# Side-chain swaps in a nanobody against an MqsR family toxin

The nanobody covered a mostly helical surface of a bacterial MqsR family toxin, part of a type II toxin-antitoxin system. The patch spanned two helices and nearby loops, with nonpolar, polar and charged side chains close together.

Target sequence: MGATYDLGLIKSLVAQNRYLITKSAMQTALEIGFDDVDIIECIVEELAESHFYKTMPAIMAKAVGLWQDVYRIYFRSQHVYLKLQINAQTKAVIISFKEDTSLH

Starting nanobody: DVQLVESGGGVVQPGGSLRLSCVASGYTGDFLYMGWYRQAPGKEREKVAHIFKSGSIYYADSAKGRFTISRDESKNTVYLQMNSLRPEDTAAYYCRALSIDLVKFYWGQGTLVTVSS

In silico complex, binder last:
């Protein structure tokens, strides 16, 4: 059971400035010491298919049936929970970038 | 291979100015992001400023009002104009860039800035 979205495409979209970071993802990233460029670096340089954890439906989204891919990665001494999708405008969306508290 | 080479570092007195340059070679495409970081002895590397291809600019609190980041029209060079320099600005300064076509971040080798009397 693999990711809904091709990770290579996600990385390419990010590098082409075709991405959005949600306000909540930006806020939680900042809380653990990461800015927008750190999020971009994590995705482009460090994220690999081996970090894929699961695909889940967008619970708070207006459209039922949208899928979001969850990755878990150790990045700069932090356990990070990262949630991604590609939207209808073909932009990569960083839905979550936060401390992965499931690793205790 | 993409290489970032910094220049313009040196020794200056407090209140002085320096202009850092970073030239990218080995790559003819564009960069989404170019930025400056610094690392003082015994401290972690920290962001100083960055500029996106869109023209969006960020400055760290320590740099605001004193430093100016810019890119040249050729897209392969980023500058950091540093004014009103203080002893706490003493550090190795590193250039950083994200290539659009190669989808990879690069670091320069660094240029040393020393602010002392």
């Amino acid at each position: 059971m693999g990711a809904t979205y091709d990770l290579g495409l996600i990385k390419s979209l990010v590098a082409q400035n075709r991405y959005l970071i949600t306000k909540s993802a930006m806020q939680t990233a900042l809380e653990i010491g990461f800015d927008d460029v750190d999020i971009i670096e994590c995705i482009v340089e460090e994220l690999a298919e081996s970090h894929f954890y699961k695909t889940m439906p967008a619970i708070m989204a207006k459209a039922v049936g949208l899928w979001q891919d969850v990755y878990r990665i150790y990045f700069r001494s932090q356990h990070v929970y990262l949630k991604l999708q590609i939207n209808a405008q073909t932009k990569a969306v960083i839905i979550s970038f936060k401390e992965d508290t499931s690793l205790h | 291979d993409v290489q970032l080479v910094e220049s313009g570092g040196g020794v200056v007195q407090p209140g002085g100015s320096l202009r850092l340059s970073c030239v990218a070679s080995g790559y003819t495409g564009d960069f989404l992001y170019m930025g400056w970081y610094r690392q003082a002895p015994g401290k972690e590397r920290e962001k100083v400023a960055h500029i996106f291809k869109s023209g969006s600019i960020y400055y760290a609190d320590s740099a605001k009002g004193r430093f100016t980041i810019s890119r040249d029209e050729s897209k392969n060079t980023v500058y950091l104009q540093m004014n009103s320099l203080r002893p706490e600005d003493t550090a190795a300064y590193y250039c950083r860039a994200l290539s659009i076509d190669l989808v990879k971040f690069y670091w320069g080798q660094g240029t040393l800035v020393t602010v002392s009397s």

All structures and effects on binding described here were computed, not measured. Residues are numbered sequentially along each chain, without an antibody numbering scheme. Each trial altered the baseline, meaning the best nanobody up to that point, and was ranked against it.

## Trial 1: L32H

The CDR1 swap L32H ranked worse and was dropped. Leucine had rested against target A15 and N17, whereas the histidine variant could not be placed reliably. A polar ring may have been a poor substitute for an aliphatic chain beside the alanine's methyl group.

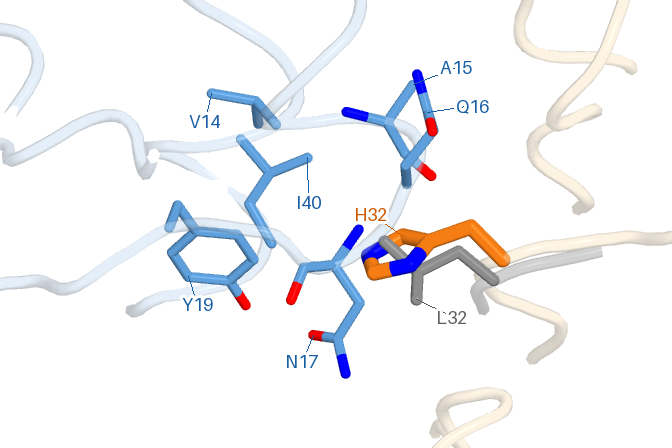
L32H near target A15, N17 and Y19, with the old side chain gray, the new one orange and target residues blue. These views use one predicted model apiece and draw its polar contacts as dashes; only those that persist from model to model count as bonds in the text.

## Trial 2: V103D

V103D, in CDR3, also ranked worse, so valine stayed. It had lain against target K11, S12, A15 and V44, spanning both helices. Aspartate might have paired with the lysine, but no dependable complex emerged, perhaps because partly burying a charge cost too much.

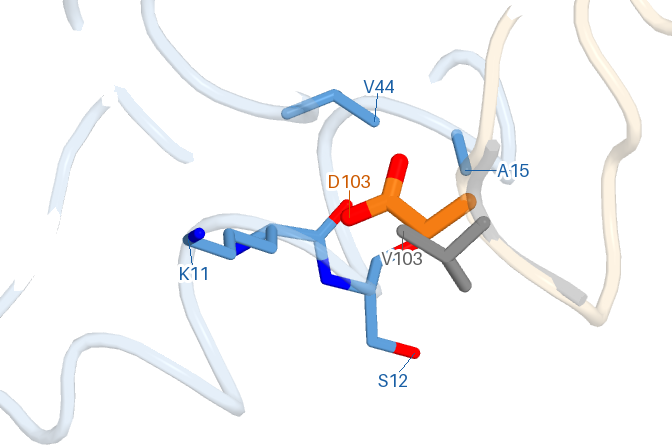
V103D overlaid on the baseline pose, beside target K11, S12, A15 and V44.

## Trial 3: I100V

With I100V in CDR3, the design ranked better and became the baseline. Valine, one carbon smaller, touched target A15 and Q16 just as isoleucine had, so the contacts did not explain the gain.

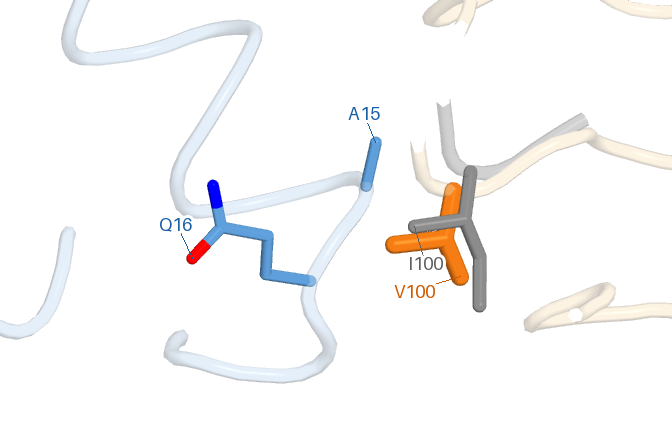
I100V beside target A15 and Q16.

## Trial 4: F105R

The CDR3 swap F105R ranked far worse and was discarded. Phenylalanine had covered target V37, I40, E41 and E45, with a backbone hydrogen bond to E45. Although arginine complemented the glutamates in charge, the variant had no trustworthy pose, suggesting that the ring's nonpolar packing mattered more.

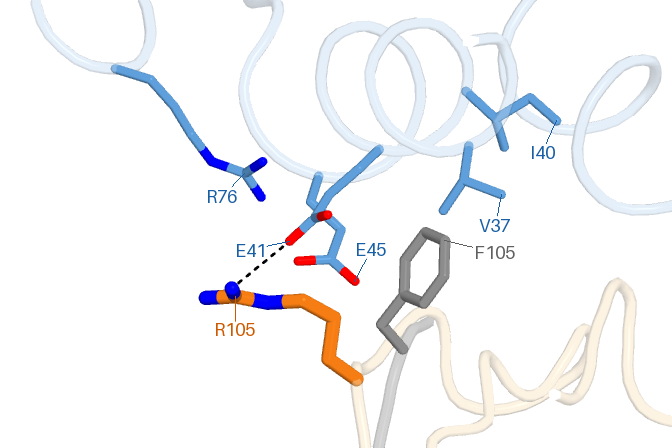
F105R among target V37, I40, E41, E45 and R76.

## Trial 5: Y33L

Y33L, in CDR1, ranked far better and was carried forward. Both side chains touched target V37, and the differences lay elsewhere. In the binder's framework, Y37 gained a hydrogen bond to target E41, while K47 added contact with target V37 and a salt bridge to D38. Binder V103 lost target V44, and binder F105 lost its backbone hydrogen bond. The smaller leucine may have let the framework settle closer to the acidic helix.

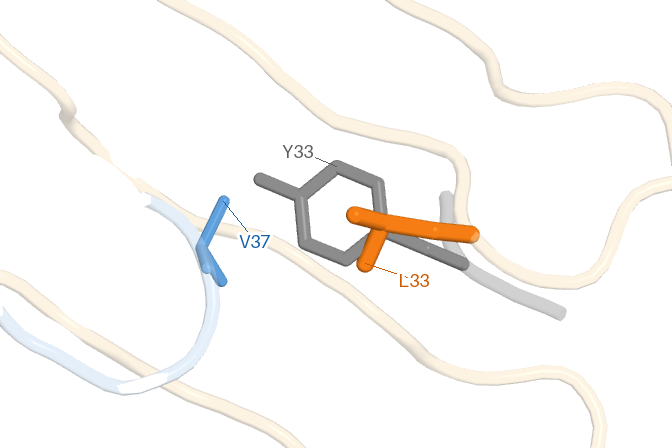
Y33L next to target V37.

## Trial 6: L33Y, V103E and F105Y

Together, L33Y, V103E and F105Y ranked far worse, and none was kept. They restored tyrosine where leucine had met target V37, put a charge where valine had met K11, S12 and A15, and added a hydroxyl to the ring covering I40, E41, V44 and E45. The resulting pose was uncertain, and no single swap could be blamed.

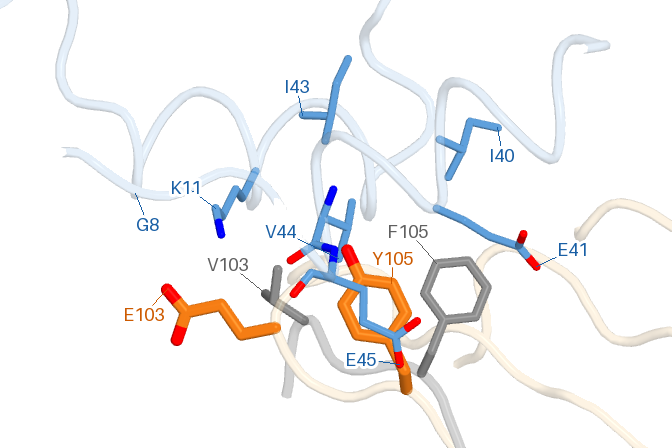
F105Y and V103E superimposed on the baseline pose, near target K11, I40, E41, V44 and E45.

## Trial 7: L32N

L32N ranked far worse, leaving the baseline unchanged. Asparagine still touched target N17 but traded leucine's packing against A15 for a hydrogen bond to its backbone. Binder F105 regained its bond to target E45, while the framework contacts gained with Y33L disappeared. As with histidine, a polar group seemed a poor exchange for nonpolar contact here.

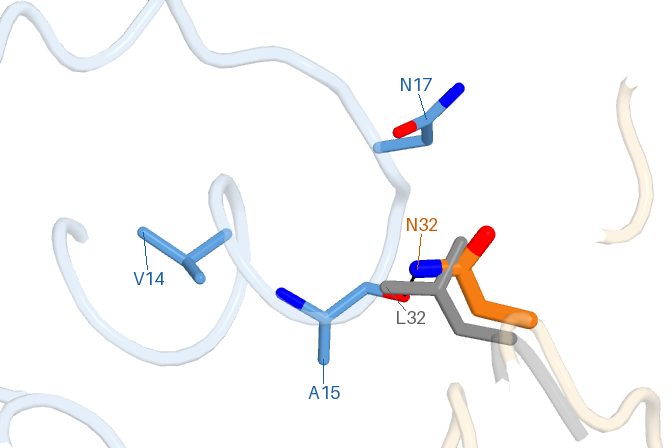
L32N alongside target V14, A15 and N17.

## Trial 8: L32W, L98W and F105Y

Combining L32W, L98W and F105Y gave a design that ranked far worse and was set aside. Binder L32 had touched target A15 and N17, and L98 in CDR3 had touched A15 and V44, the latter shared with binder F105. All three side chains grew, so crowding was plausible, but there was no reliable pose to confirm it.

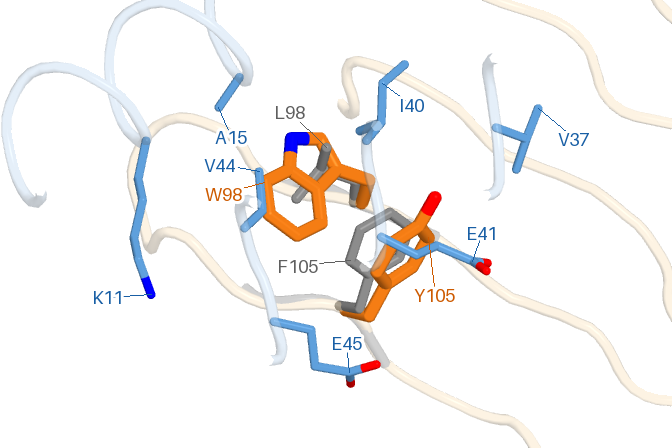
F105Y and L98W laid over the baseline pose, with target A15, I40, E41, V44 and E45.

## Trial 9: F52V

In CDR2, F52V ranked far worse, and phenylalanine was retained. Its ring had met target V37 and I40 in the starting design. The valine variant found no convincing placement, possibly because the short side chain left a gap over this hydrophobic spot or gave the loop less support.

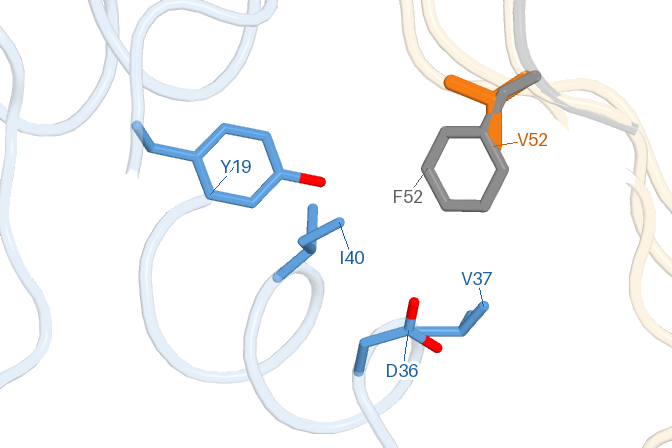
F52V overlaid on the baseline pose, near target Y19, D36, V37 and I40.

## Trial 10: S54D and Y58K

The CDR2 pair S54D and Y58K ranked better, and both entered the baseline. Binder position 54 made no lasting target contact before or after. Tyrosine at 58 had only grazed target D35, whereas lysine formed a salt bridge with D36. That charge pairing was the likelier source of the gain, though neither swap was tried alone.

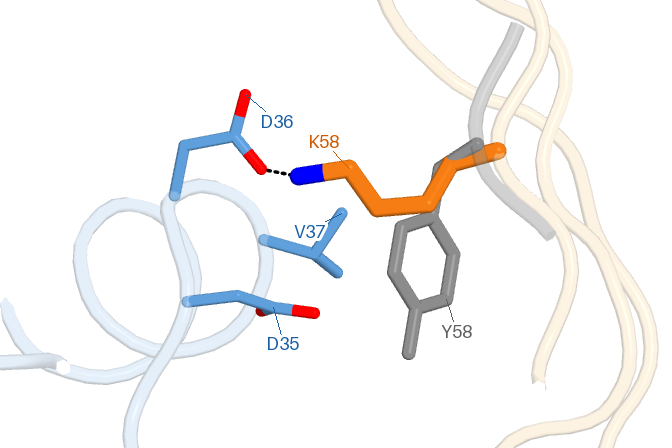
Y58K beside target D35, D36 and V37.

## Trial 11: L32M, K53I and S99A

L32M, K53I and S99A ranked better as a set and were all adopted. Methionine kept leucine's contacts with target A15 and N17 and also reached Y19. Isoleucine settled against target N17, where lysine had lacked a steady partner, and alanine gave up serine's faint contact with A15. Binder K58 also gained packing and a salt bridge with target D35. Wider nonpolar coverage may have helped, but the credit could not be divided.

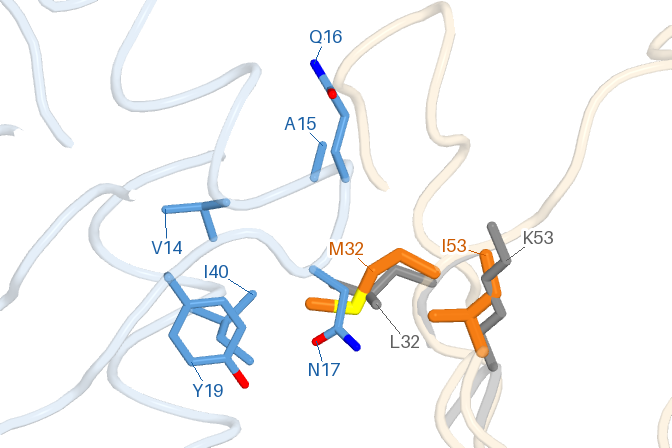
L32M and K53I near target A15, N17 and Y19.

## Trial 12: V103A and F105V

The design carrying V103A and F105V ranked far worse and went no further. Binder V103 had covered target K11, S12 and A15 on one helix, and F105 had covered I40, E41, V44 and E45 on the other. Shrinking both left the pose unresolved, probably because too much of CDR3's packing surface was removed.

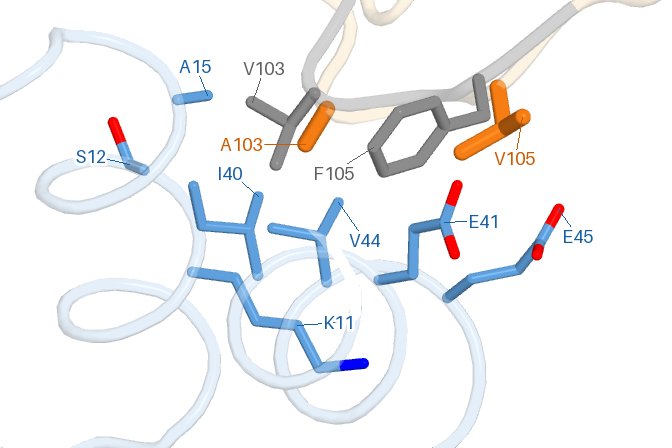
F105V and V103A placed on the baseline pose, with target K11, S12, A15, I40, E41, V44 and E45.

## Trial 13: H50K, I53Y and F105N

H50K, I53Y and F105N together ranked far worse, so the baseline stood. In CDR2, H50 had leaned on target V37 and I53 on N17, but their replacements could not be located with confidence. Losing the ring of binder F105 was a reasonable suspect given F105R, although a charge beside target V37 or the bulkier tyrosine could also have contributed.

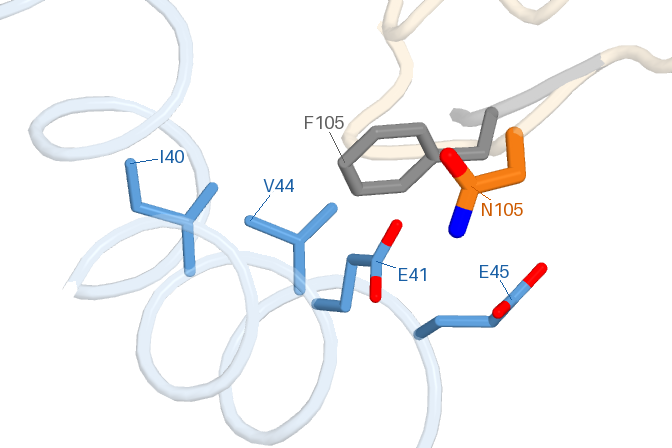
F105N superimposed on the baseline pose, by target I40, E41, V44 and E45.

## Trial 14: R96H

On its own, the CDR3 swap R96H ranked far worse and was rejected. Arginine had formed salt bridges with target E41 and E45, despite the like charge of target R76 nearby. The nanobody now took a different pose, with histidine touching target D35 and hydrogen bonding to D36. Shorter and mostly neutral, histidine presumably could not hold the glutamate pair.

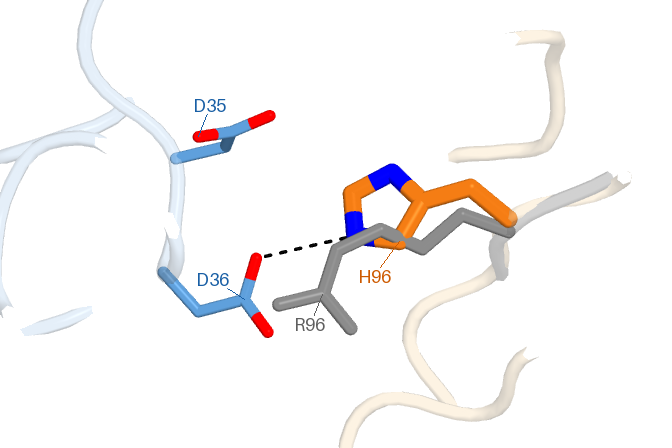
R96H near target D35 and D36, with the old binder laid onto the new pose.

## Trial 15: D54H and R96K

With D54H and R96K, the design ranked about the same, and the baseline was retained. Histidine made a hydrogen bond to target N17, which aspartate had only brushed. Lysine preserved both salt bridges to target E41 and E45 and remained near R76. Elsewhere, binder K47 was no longer close to target R76, and binder K58 lost its packing against D35. Set beside R96H, this suggested that position 96 needed a long, positive side chain more than arginine specifically.

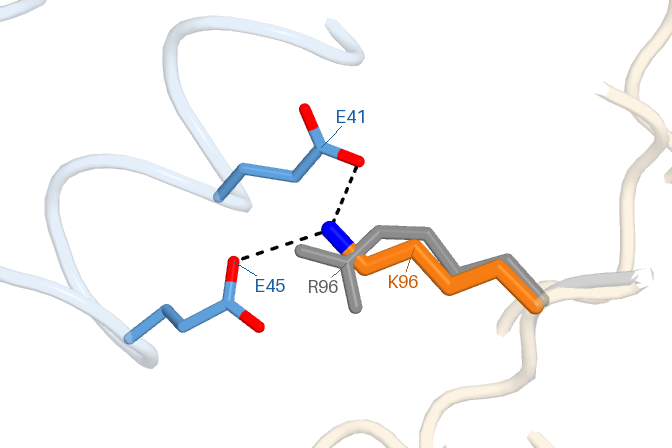
R96K facing target E41 and E45.

## Trial 16: F105D

F105D ranked far worse and was not kept. It removed the ring lying across target I40, E41, V44 and E45, and no credible complex was obtained. Lost packing was the likely cause, as with arginine, perhaps compounded by repulsion from the two glutamates.

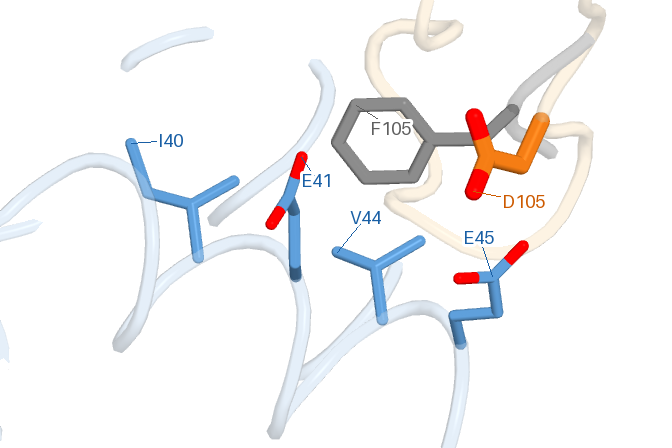
F105D overlaid on the baseline pose, among target I40, E41, V44 and E45.

## The design with L32M, Y33L, K53I, S54D, Y58K, S99A and I100V

The best design overall came from trial 11. It ranked far better than the starting nanobody, and its interface was predicted with confidence.

Final sequence: DVQLVESGGGVVQPGGSLRLSCVASGYTGDFMLMGWYRQAPGKEREKVAHIFIDGSIKYADSAKGRFTISRDESKNTVYLQMNSLRPEDTAAYYCRALAVDLVKFYWGQGTLVTVSS

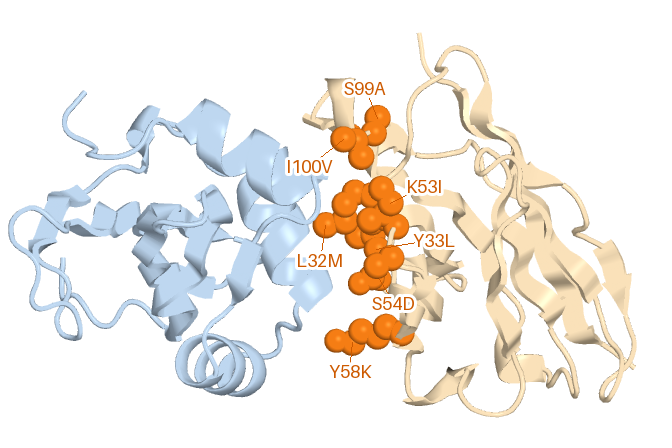
The whole final complex, with the target pale blue, the binder pale orange and side chains that differ from the start as orange spheres.

## What the predictions favored

The predictions favored nonpolar packing across both target helices. Binder F105 covered target I40, E41, V44 and E45, and every design that replaced it ranked far worse, though only arginine and aspartate were tried alone. Binder L98, V100 and V103 supplied aliphatic contacts around target A15. Near target V37, leucine was preferred to tyrosine at binder position 33, but phenylalanine to valine at 52. Position 32 suited leucine or methionine, the latter introduced along with I53 beside target N17.

Positive side chains were favored opposite the target's acidic residues: arginine or lysine at binder position 96 for target E41 and E45, binder K47 for D35 and D38, and binder K58 for D35 and D36. Framework Y37 added a hydrogen bond to target E41.

On the binder, the predictions argued against histidine or asparagine at 32, an acid at 103, either charge at 105 and histidine at 96. Combined swaps also cautioned against enlarging or shrinking several packing residues at once.